# Reshaping a nanobody against the HicA toxin

The starting design is a nanobody modelled against HicA, the toxin of a bacterial toxin-antitoxin pair.

Target sequence: MDKRSVEKGLQKKGFVKDGGDHHYFVYFSMEGKKTPVKTKTSHGSSKYKTLGAPLIAQMARQCKLTKQEFTDLIECPLSQKKYEEQLLDQEII

Starting nanobody: QVQLVESGGALVQPGGSLRLSCAASGFTSGFYNARWYRQAPGKEREWVAGMTGDDGVTSYEDSVKGRFTISRDDARNTVYLQMNSLKPEDTAVYYCNVFDEDIYWGQGTQVTVSS

In silico complex, binder last:
């Protein structure tokens, strides 16, 4: 998956970029509360514009999703509202 | 250079109305989630209202539900907060954030509600 598209998709779904040298994204609830759900897209300086399958799988797990659900989150079929409902149902937040 | 400018704050009597604006500039892409926060003297900044970036779903802090309305104008890259039935407890500096990065804050706009 394209790195910039994944990062934009995360931000569109309520993830907030955590400052500093890492590309950390932290999920903030629809009520504006910082949650313990976080993921990152790279490990520092990156020449690569695409994220490989192993990293996508890791990011999906960090977001508490299957790989398909993560793809749906990024590509918009899975809304932020539905994502938050899943997290609440699992008592993650 | 990315900038957020909040405006529309004023001194108003209880029961009055104000509309706050949050203009975003200096970026090459649209904004995503829109959020309003406020900070009263001696208190921590607190979330007030939000709108999701994907479907535009709104949510509000309990004390402002039914009185405040968040909206957006994507053509102008501007977010609004319509505040009705204002109370002295709404007195604060109001901030917006539309870049989903915790380091981007404007200077805020002061709202004062007093009789």
């Amino acid at each position: 998956m394209d790195k910039r598209s994944v990062e934009k998709g995360l931000q569109k779904k309520g993830f907030v970029k955590d400052g500093g040298d890492h590309h950390y994204f932290v999920y903030f609830s629809m009520e504006g509360k910082k949650t313990p759900v976080k993921t990152k897209t790279s490990h520092g300086s990156s020449k690569y514009k695409t994220l490989g399958a192993p990293l996508i799988a890791q990011m999906a797990r960090q977001c508490k999703l299957t790989k398909q659900e993560f793809t749906d989150l990024i590509e918009c079929p899975l809304s932020q509202k539905k994502y938050e409902e899943q997290l609440l149902d699992q008592e993650i937040i | 250079q990315v900038q957020l400018v909040e405006s529309g704050g004023a001194l108003v009597q209880p029961g009055g109305s104000l509309r706050l604006s949050c203009a975003a500039s200096g970026f090459t892409s649209g904004f995503y989630n829109a959020r309003w926060y406020r900070q009263a003297p001696g208190k921590e900044r607190e979330w007030v209202a939000g709108m999701t970036g994907d479907d535009g779903v709104t949510s509000y802090e309990d004390s402002v539900k039914g009185r405040f309305t968040i909206s957006r104008d994507d053509a102008r890259n501007t977010v609004y907060l319509q505040m009705n039935s204002l109370k002295p407890e709404d007195t604060a500096v109001y901030y917006c954030n539309v870049f989903d990065e915790d380091i981007y804050w404007g200077q805020g706009t002061q709202v004062t509600v007093s009789s």

Residues are numbered sequentially along each chain, without an antibody numbering scheme. Every structure and outcome here comes from prediction, and nothing was measured in a lab.

All three binding loops take part. In CDR1, Tyr32 rests against the target's helical Gln11 and Lys12, while Asn33 hydrogen-bonds to target Gln80. In CDR2, Asp54 forms a salt bridge with target Lys13, and Thr52 lies against target Met30. CDR3 meets a target strand at Lys17, and framework Trp47 covers the target's loop residues Glu31 and Gly32.

Each round makes substitutions in the current lead, which is the best nanobody so far.

## What does glycine 56 to aspartate do?

It is predicted to bind better and becomes the current lead. Neither residue at this CDR2 position holds a steady target contact, so the effect is probably indirect. Binder Ser29, Asn33 and Asp100 gain hydrogen bonds to target Gln11, while Asn33 releases target Gln80.

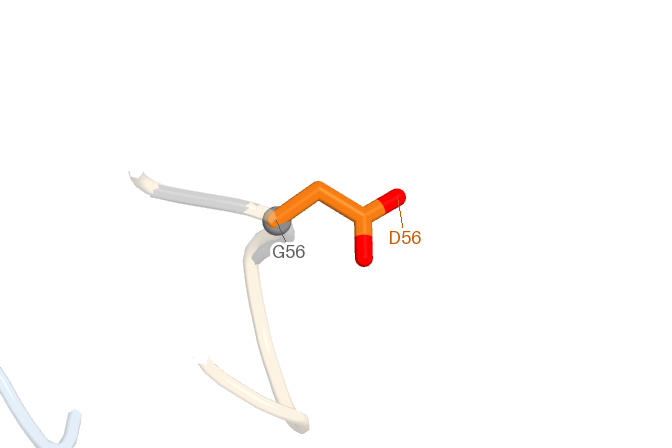
Glycine 56 to aspartate, with the old side chain gray and the new one orange; target residues, blue in these close-ups, are too distant to appear. Each close-up shows one of several predicted models, with close polar atoms joined by dashes; some don't hold up in repeat predictions, and the text doesn't count them.

## How do arginine 35 to lysine, aspartates 54 and 55 to serine, and aspartate 102 to phenylalanine fare?

The variant comes out far behind in the prediction, with no reliable pose. Arg35 in CDR1 and Asp55 in CDR2 only grazed the target, while Asp102 in CDR3 bonded to its backbone at Lys17 and Gly19. Serine cannot replace Asp54's salt bridge to target Lys13, though the blame cannot be assigned to one substitution.

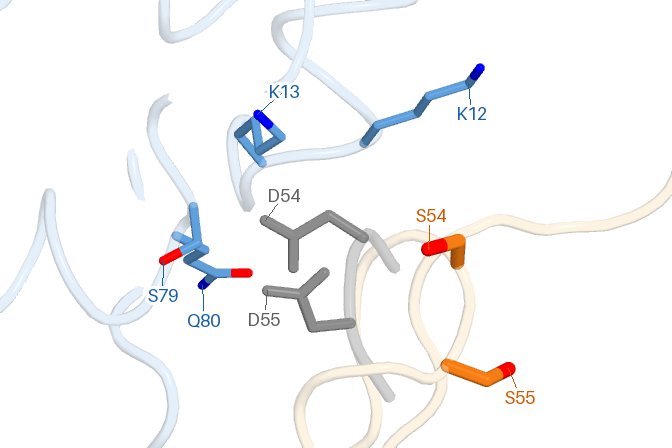
Aspartates 54 and 55 to serine, with target Lys12, Lys13, Ser79 and Gln80.

## What about asparagine 33 to tyrosine, glycine 53 to alanine, aspartate 100 to tyrosine and aspartate 102 to arginine?

The predicted effect is strongly negative, and the model cannot place the nanobody with confidence. Binder Asn33 and Asp100 both bonded to target Gln11, and bulky tyrosines might crowd that spot. With all three loops altered, the cause stays open.

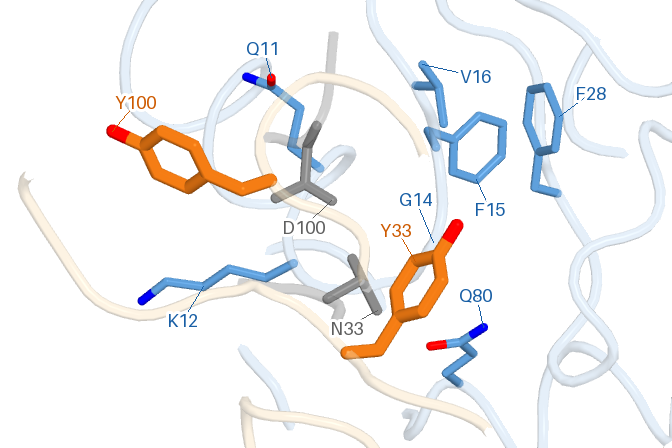
Asparagine 33 and aspartate 100 to tyrosine, with target residues including Gln11, Lys12 and Val16.

## What does glycine 53 to alanine do alone?

It underperforms badly in silico, leaving no trustworthy pose. This CDR2 glycine only brushed target Lys12 and Gln80. In the current lead, an added methyl group may be hard to fit, or the loop may need glycine's flexibility.

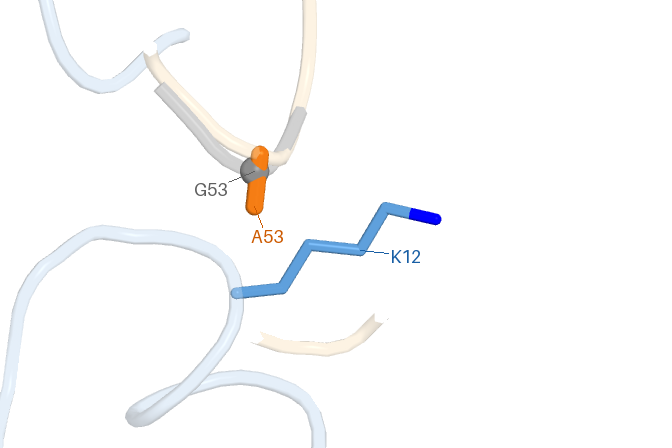
Glycine 53 to alanine beside target Lys12.

## And aspartate 102 to arginine alone?

This version is predicted to bind worse. Asp102 sat near the target's like-charged Asp18, so reversing the charge looks attractive. But it also packed against that residue and bonded to the target backbone at Lys17 and Gly19. Arginine merely grazes target Val16, and the lost contacts probably outweigh any relief from repulsion.

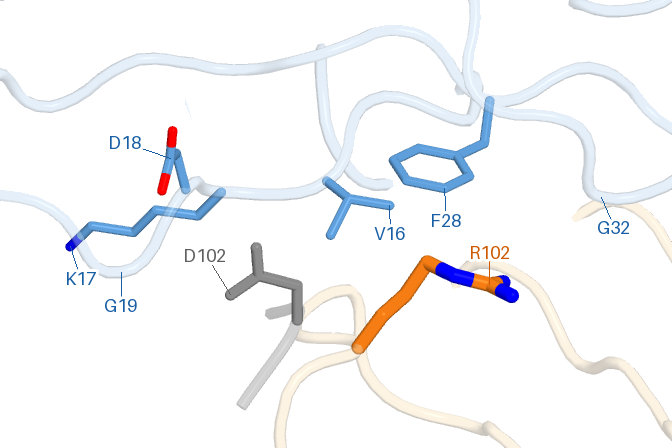
Aspartate 102 to arginine, with target residues including Val16, Lys17, Asp18 and Gly19.

## What follows from phenylalanine 99 to valine?

The design comes out behind in the prediction. Phe99 in CDR3 had no steady target contact, and the smaller valine just reaches target Val16. Binder Arg35 gains bonds to the target backbone at Ser29 and Met30, but binder Ser29 and Asn33 lose theirs to target Gln11, apparently a poor trade here.

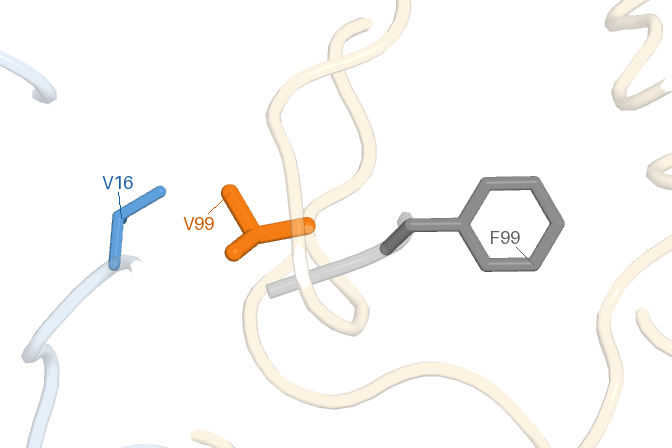
Phenylalanine 99 to valine near target Val16.

## How do serine 29 to methionine, glycine 53 to isoleucine, aspartate 54 to lysine and aspartate 100 to phenylalanine fare?

Together they are predicted to bind far worse, and no dependable pose emerges. Methionine cannot supply binder Ser29's side-chain bond to target Gln11, and Lys54 would put a positive charge by target Lys13. Those changes, or the added bulk at 53 and 100, could be responsible.

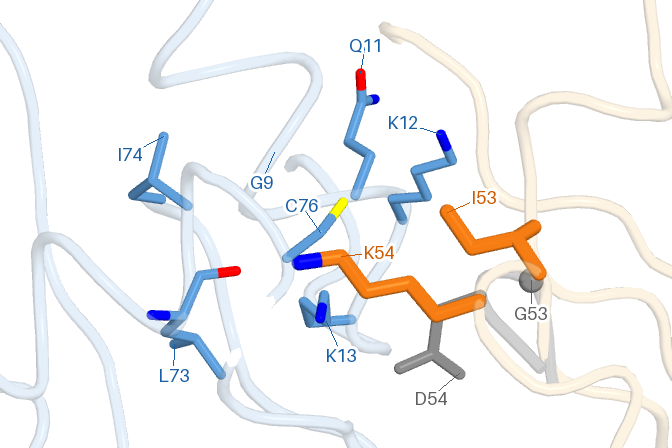
Aspartate 54 to lysine and glycine 53 to isoleucine, laid onto the earlier pose near target Gln11, Lys12 and Lys13.

## What does aspartate 55 to asparagine do?

The predicted effect is sharply negative, with the pose left uncertain. This CDR2 aspartate hardly reached target Ser79, so contacts do not explain the result. Since asparagine is similar in shape, the negative charge may matter near this lysine-rich surface.

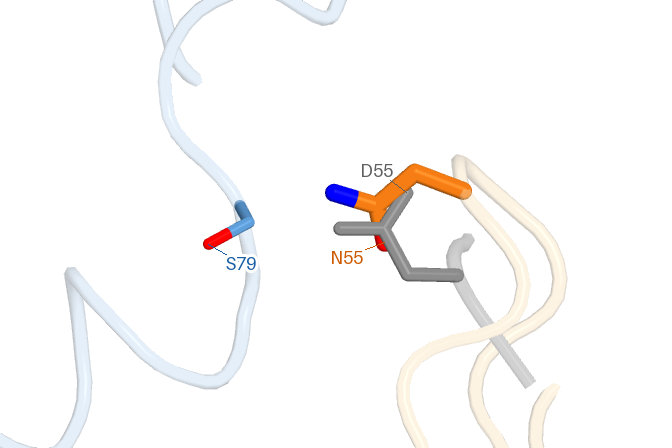
Aspartate 55 to asparagine near target Ser79.

## What happens with tyrosine 32 to histidine?

Histidine underperforms in silico. It still lies against target Gln11 and Lys12, but its CDR1 neighbour Ser29 loses the bond to Gln11. The smaller, more polar ring may cover this helix less well.

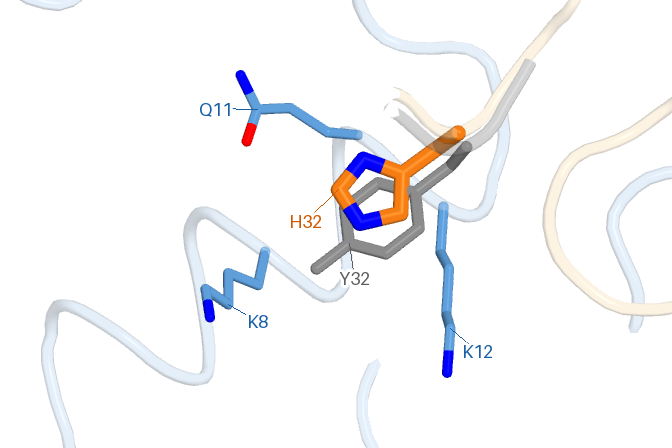
Tyrosine 32 to histidine, with target Lys8, Gln11 and Lys12.

## How does alanine 34 to valine fare?

It is predicted to bind worse. Neither side chain at this CDR1 position steadily touches the target, so the extra bulk probably shifts its neighbours. Despite new hydrogen bonds from binder Asn33 and Arg35, packing is lost between Trp47 and target Gly32, and between Asp100 and target Gln11.

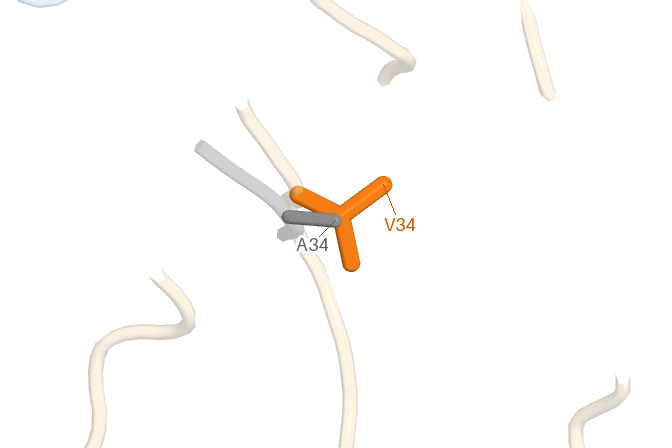
Alanine 34 to valine, with no target residue close enough to draw.

## What about glycine 53 to alanine, phenylalanine 99 to valine, aspartate 100 to glutamine and aspartate 102 to arginine?

The combination comes out ahead in the prediction and becomes the current lead. Ala53 now packs against target Lys12, and Val99 against target Val16. Gln100 and Arg102 give up the aspartates' backbone bonds to target Lys17, while binder Arg35 bonds to the target backbone at Ser29 and Met30, and Asn33 returns to target Gln80.

Three of these substitutions were setbacks alone, which suggests that their effects depend on context. Gln100 is never tested separately, so the credit belongs to the set.

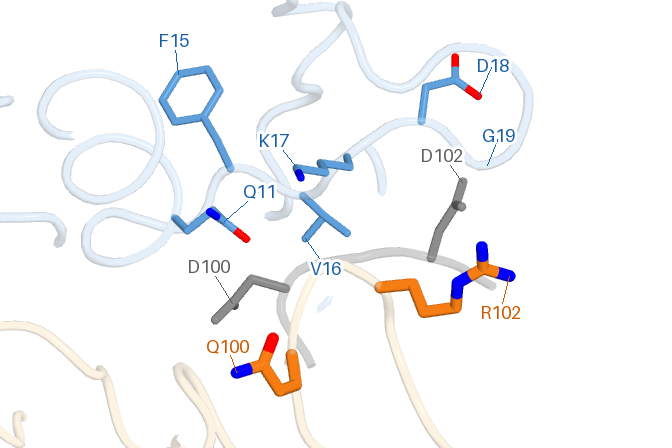
Aspartate 102 to arginine and aspartate 100 to glutamine, with target residues including Gln11, Val16, Lys17 and Asp18.

## What does tyrosine 32 to aspartate do?

It falls far behind in the prediction. Aspartate gains a salt bridge to target Lys12 but gives up the ring's packing against Gln11 and Lys12. Taken with the histidine result, this suggests that a broad ring suits the helix better than a charge does.

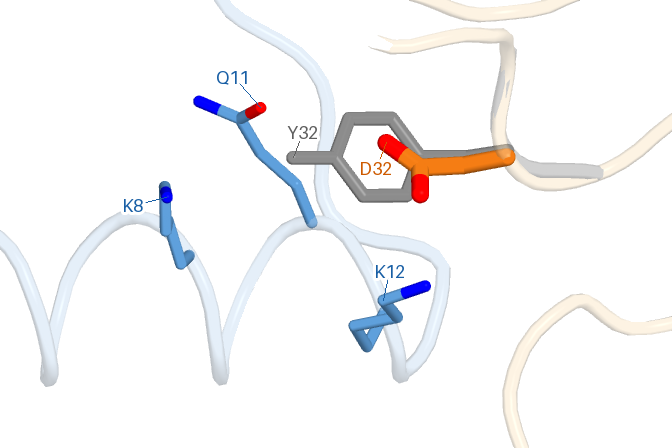
Tyrosine 32 to aspartate, with target Lys8, Gln11 and Lys12.

## What follows from arginine 35 to phenylalanine?

The variant is predicted to bind much worse. Phenylalanine keeps the contact with target Gly32 but loses the hydrogen bonds to the target backbone at Ser29 and Met30. This loop seems to need a donor, which phenylalanine's ring cannot provide.

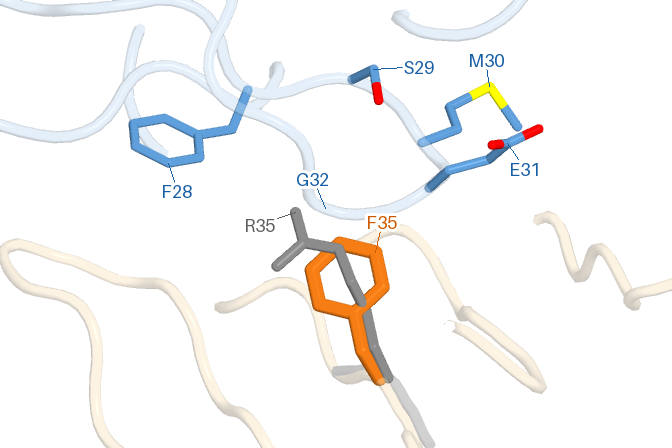
Arginine 35 to phenylalanine beside the target loop from Phe28 to Gly32.

## How does aspartate 54 to leucine fare?

Leucine underperforms heavily in silico and yields no convincing pose. Though similar in shape, it can make neither the salt bridge to target Lys13 nor the side-chain bond to target Gln80's backbone. This single change supports the suspicion raised by the variants carrying serine or lysine here.

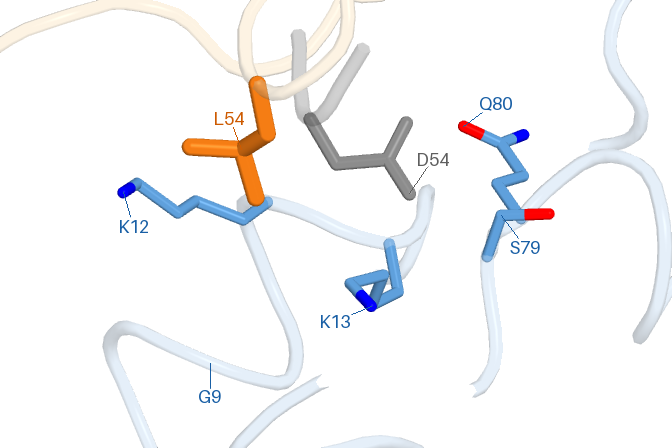
Aspartate 54 to leucine, laid onto the earlier pose near target Lys12, Lys13, Ser79 and Gln80.

## What happens with valine 57 to threonine?

The predicted effect is positive, making this the current lead. Valine in CDR2 only skimmed target Lys81, and threonine lightly touches both Lys81 and Met30. A hydroxyl may suit this edge position, but such faint contacts explain little.

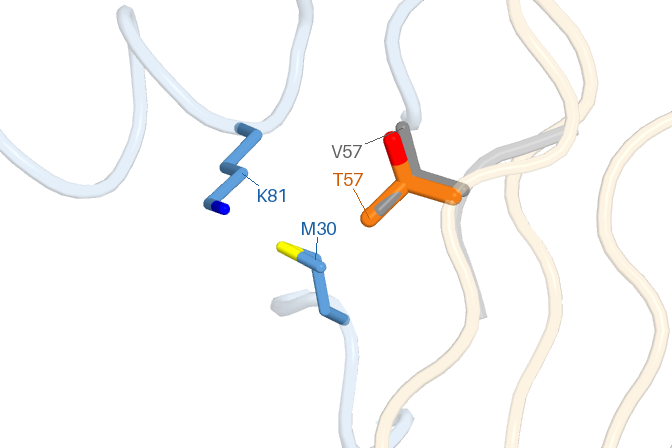
Valine 57 to threonine, with target Met30 and Lys81.

## What about asparagine 33 to valine, threonine 52 to leucine, glutamate 101 to tryptophan and isoleucine 103 to methionine?

The set is predicted to bind far worse, without a reliable pose. Valine cannot make Asn33's bond to target Gln80. The others alter Thr52, which rested on target Met30, Ile103, which rested on target Val16 and Phe28, and the peripheral Glu101 in CDR3. Their individual effects cannot be separated.

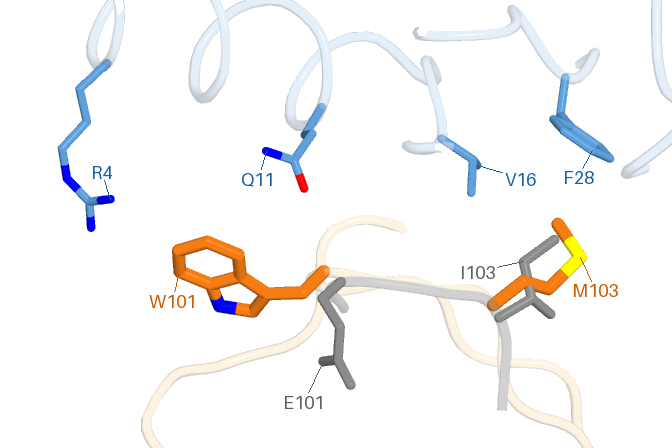
Isoleucine 103 to methionine and glutamate 101 to tryptophan, with target Arg4, Gln11, Val16 and Phe28.

## What this target wants from a binder

The best design carries Ala53, Asp56, Thr57, Val99, Gln100 and Arg102. It is predicted to bind far better than the start, with a confidently modelled interface.

Final nanobody: QVQLVESGGALVQPGGSLRLSCAASGFTSGFYNARWYRQAPGKEREWVAGMTADDDTTSYEDSVKGRFTISRDDARNTVYLQMNSLKPEDTAVYYCNVVQERIYWGQGTQVTVSS

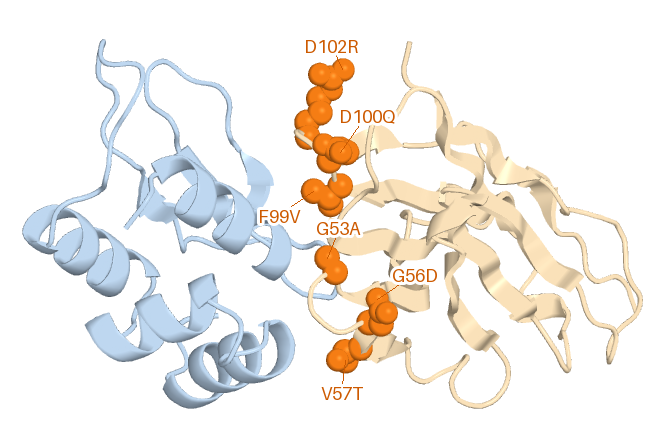
The final complex, with the target pale blue, the binder pale orange and the changed side chains as orange spheres.

The predictions favor a large aromatic at binder position 32 against target Gln11 and Lys12, an aspartate at 54 paired with target Lys13, and an arginine at 35 bonding to the target backbone at Met30. They also favor aspartates at 55 and 56 and threonine at 57, for less visible reasons.

Other contacts in the final model are less well tested. Binder Ile103 offers a hydrophobic side chain to target Val16 and Phe28, Thr52 rests on target Met30, and Asn33 bonds to target Gln80. Framework Tyr37 and Trp47 hold target Glu31, and Gln100's backbone bonds to target Gln11.

The predictions argue against removing the charge at 54 or 55, shrinking the ring at 32, enlarging Ala34 or replacing the donor at 35 with a nonpolar ring. They favor Ala53, Val99 and Arg102 only in the combination that includes Gln100.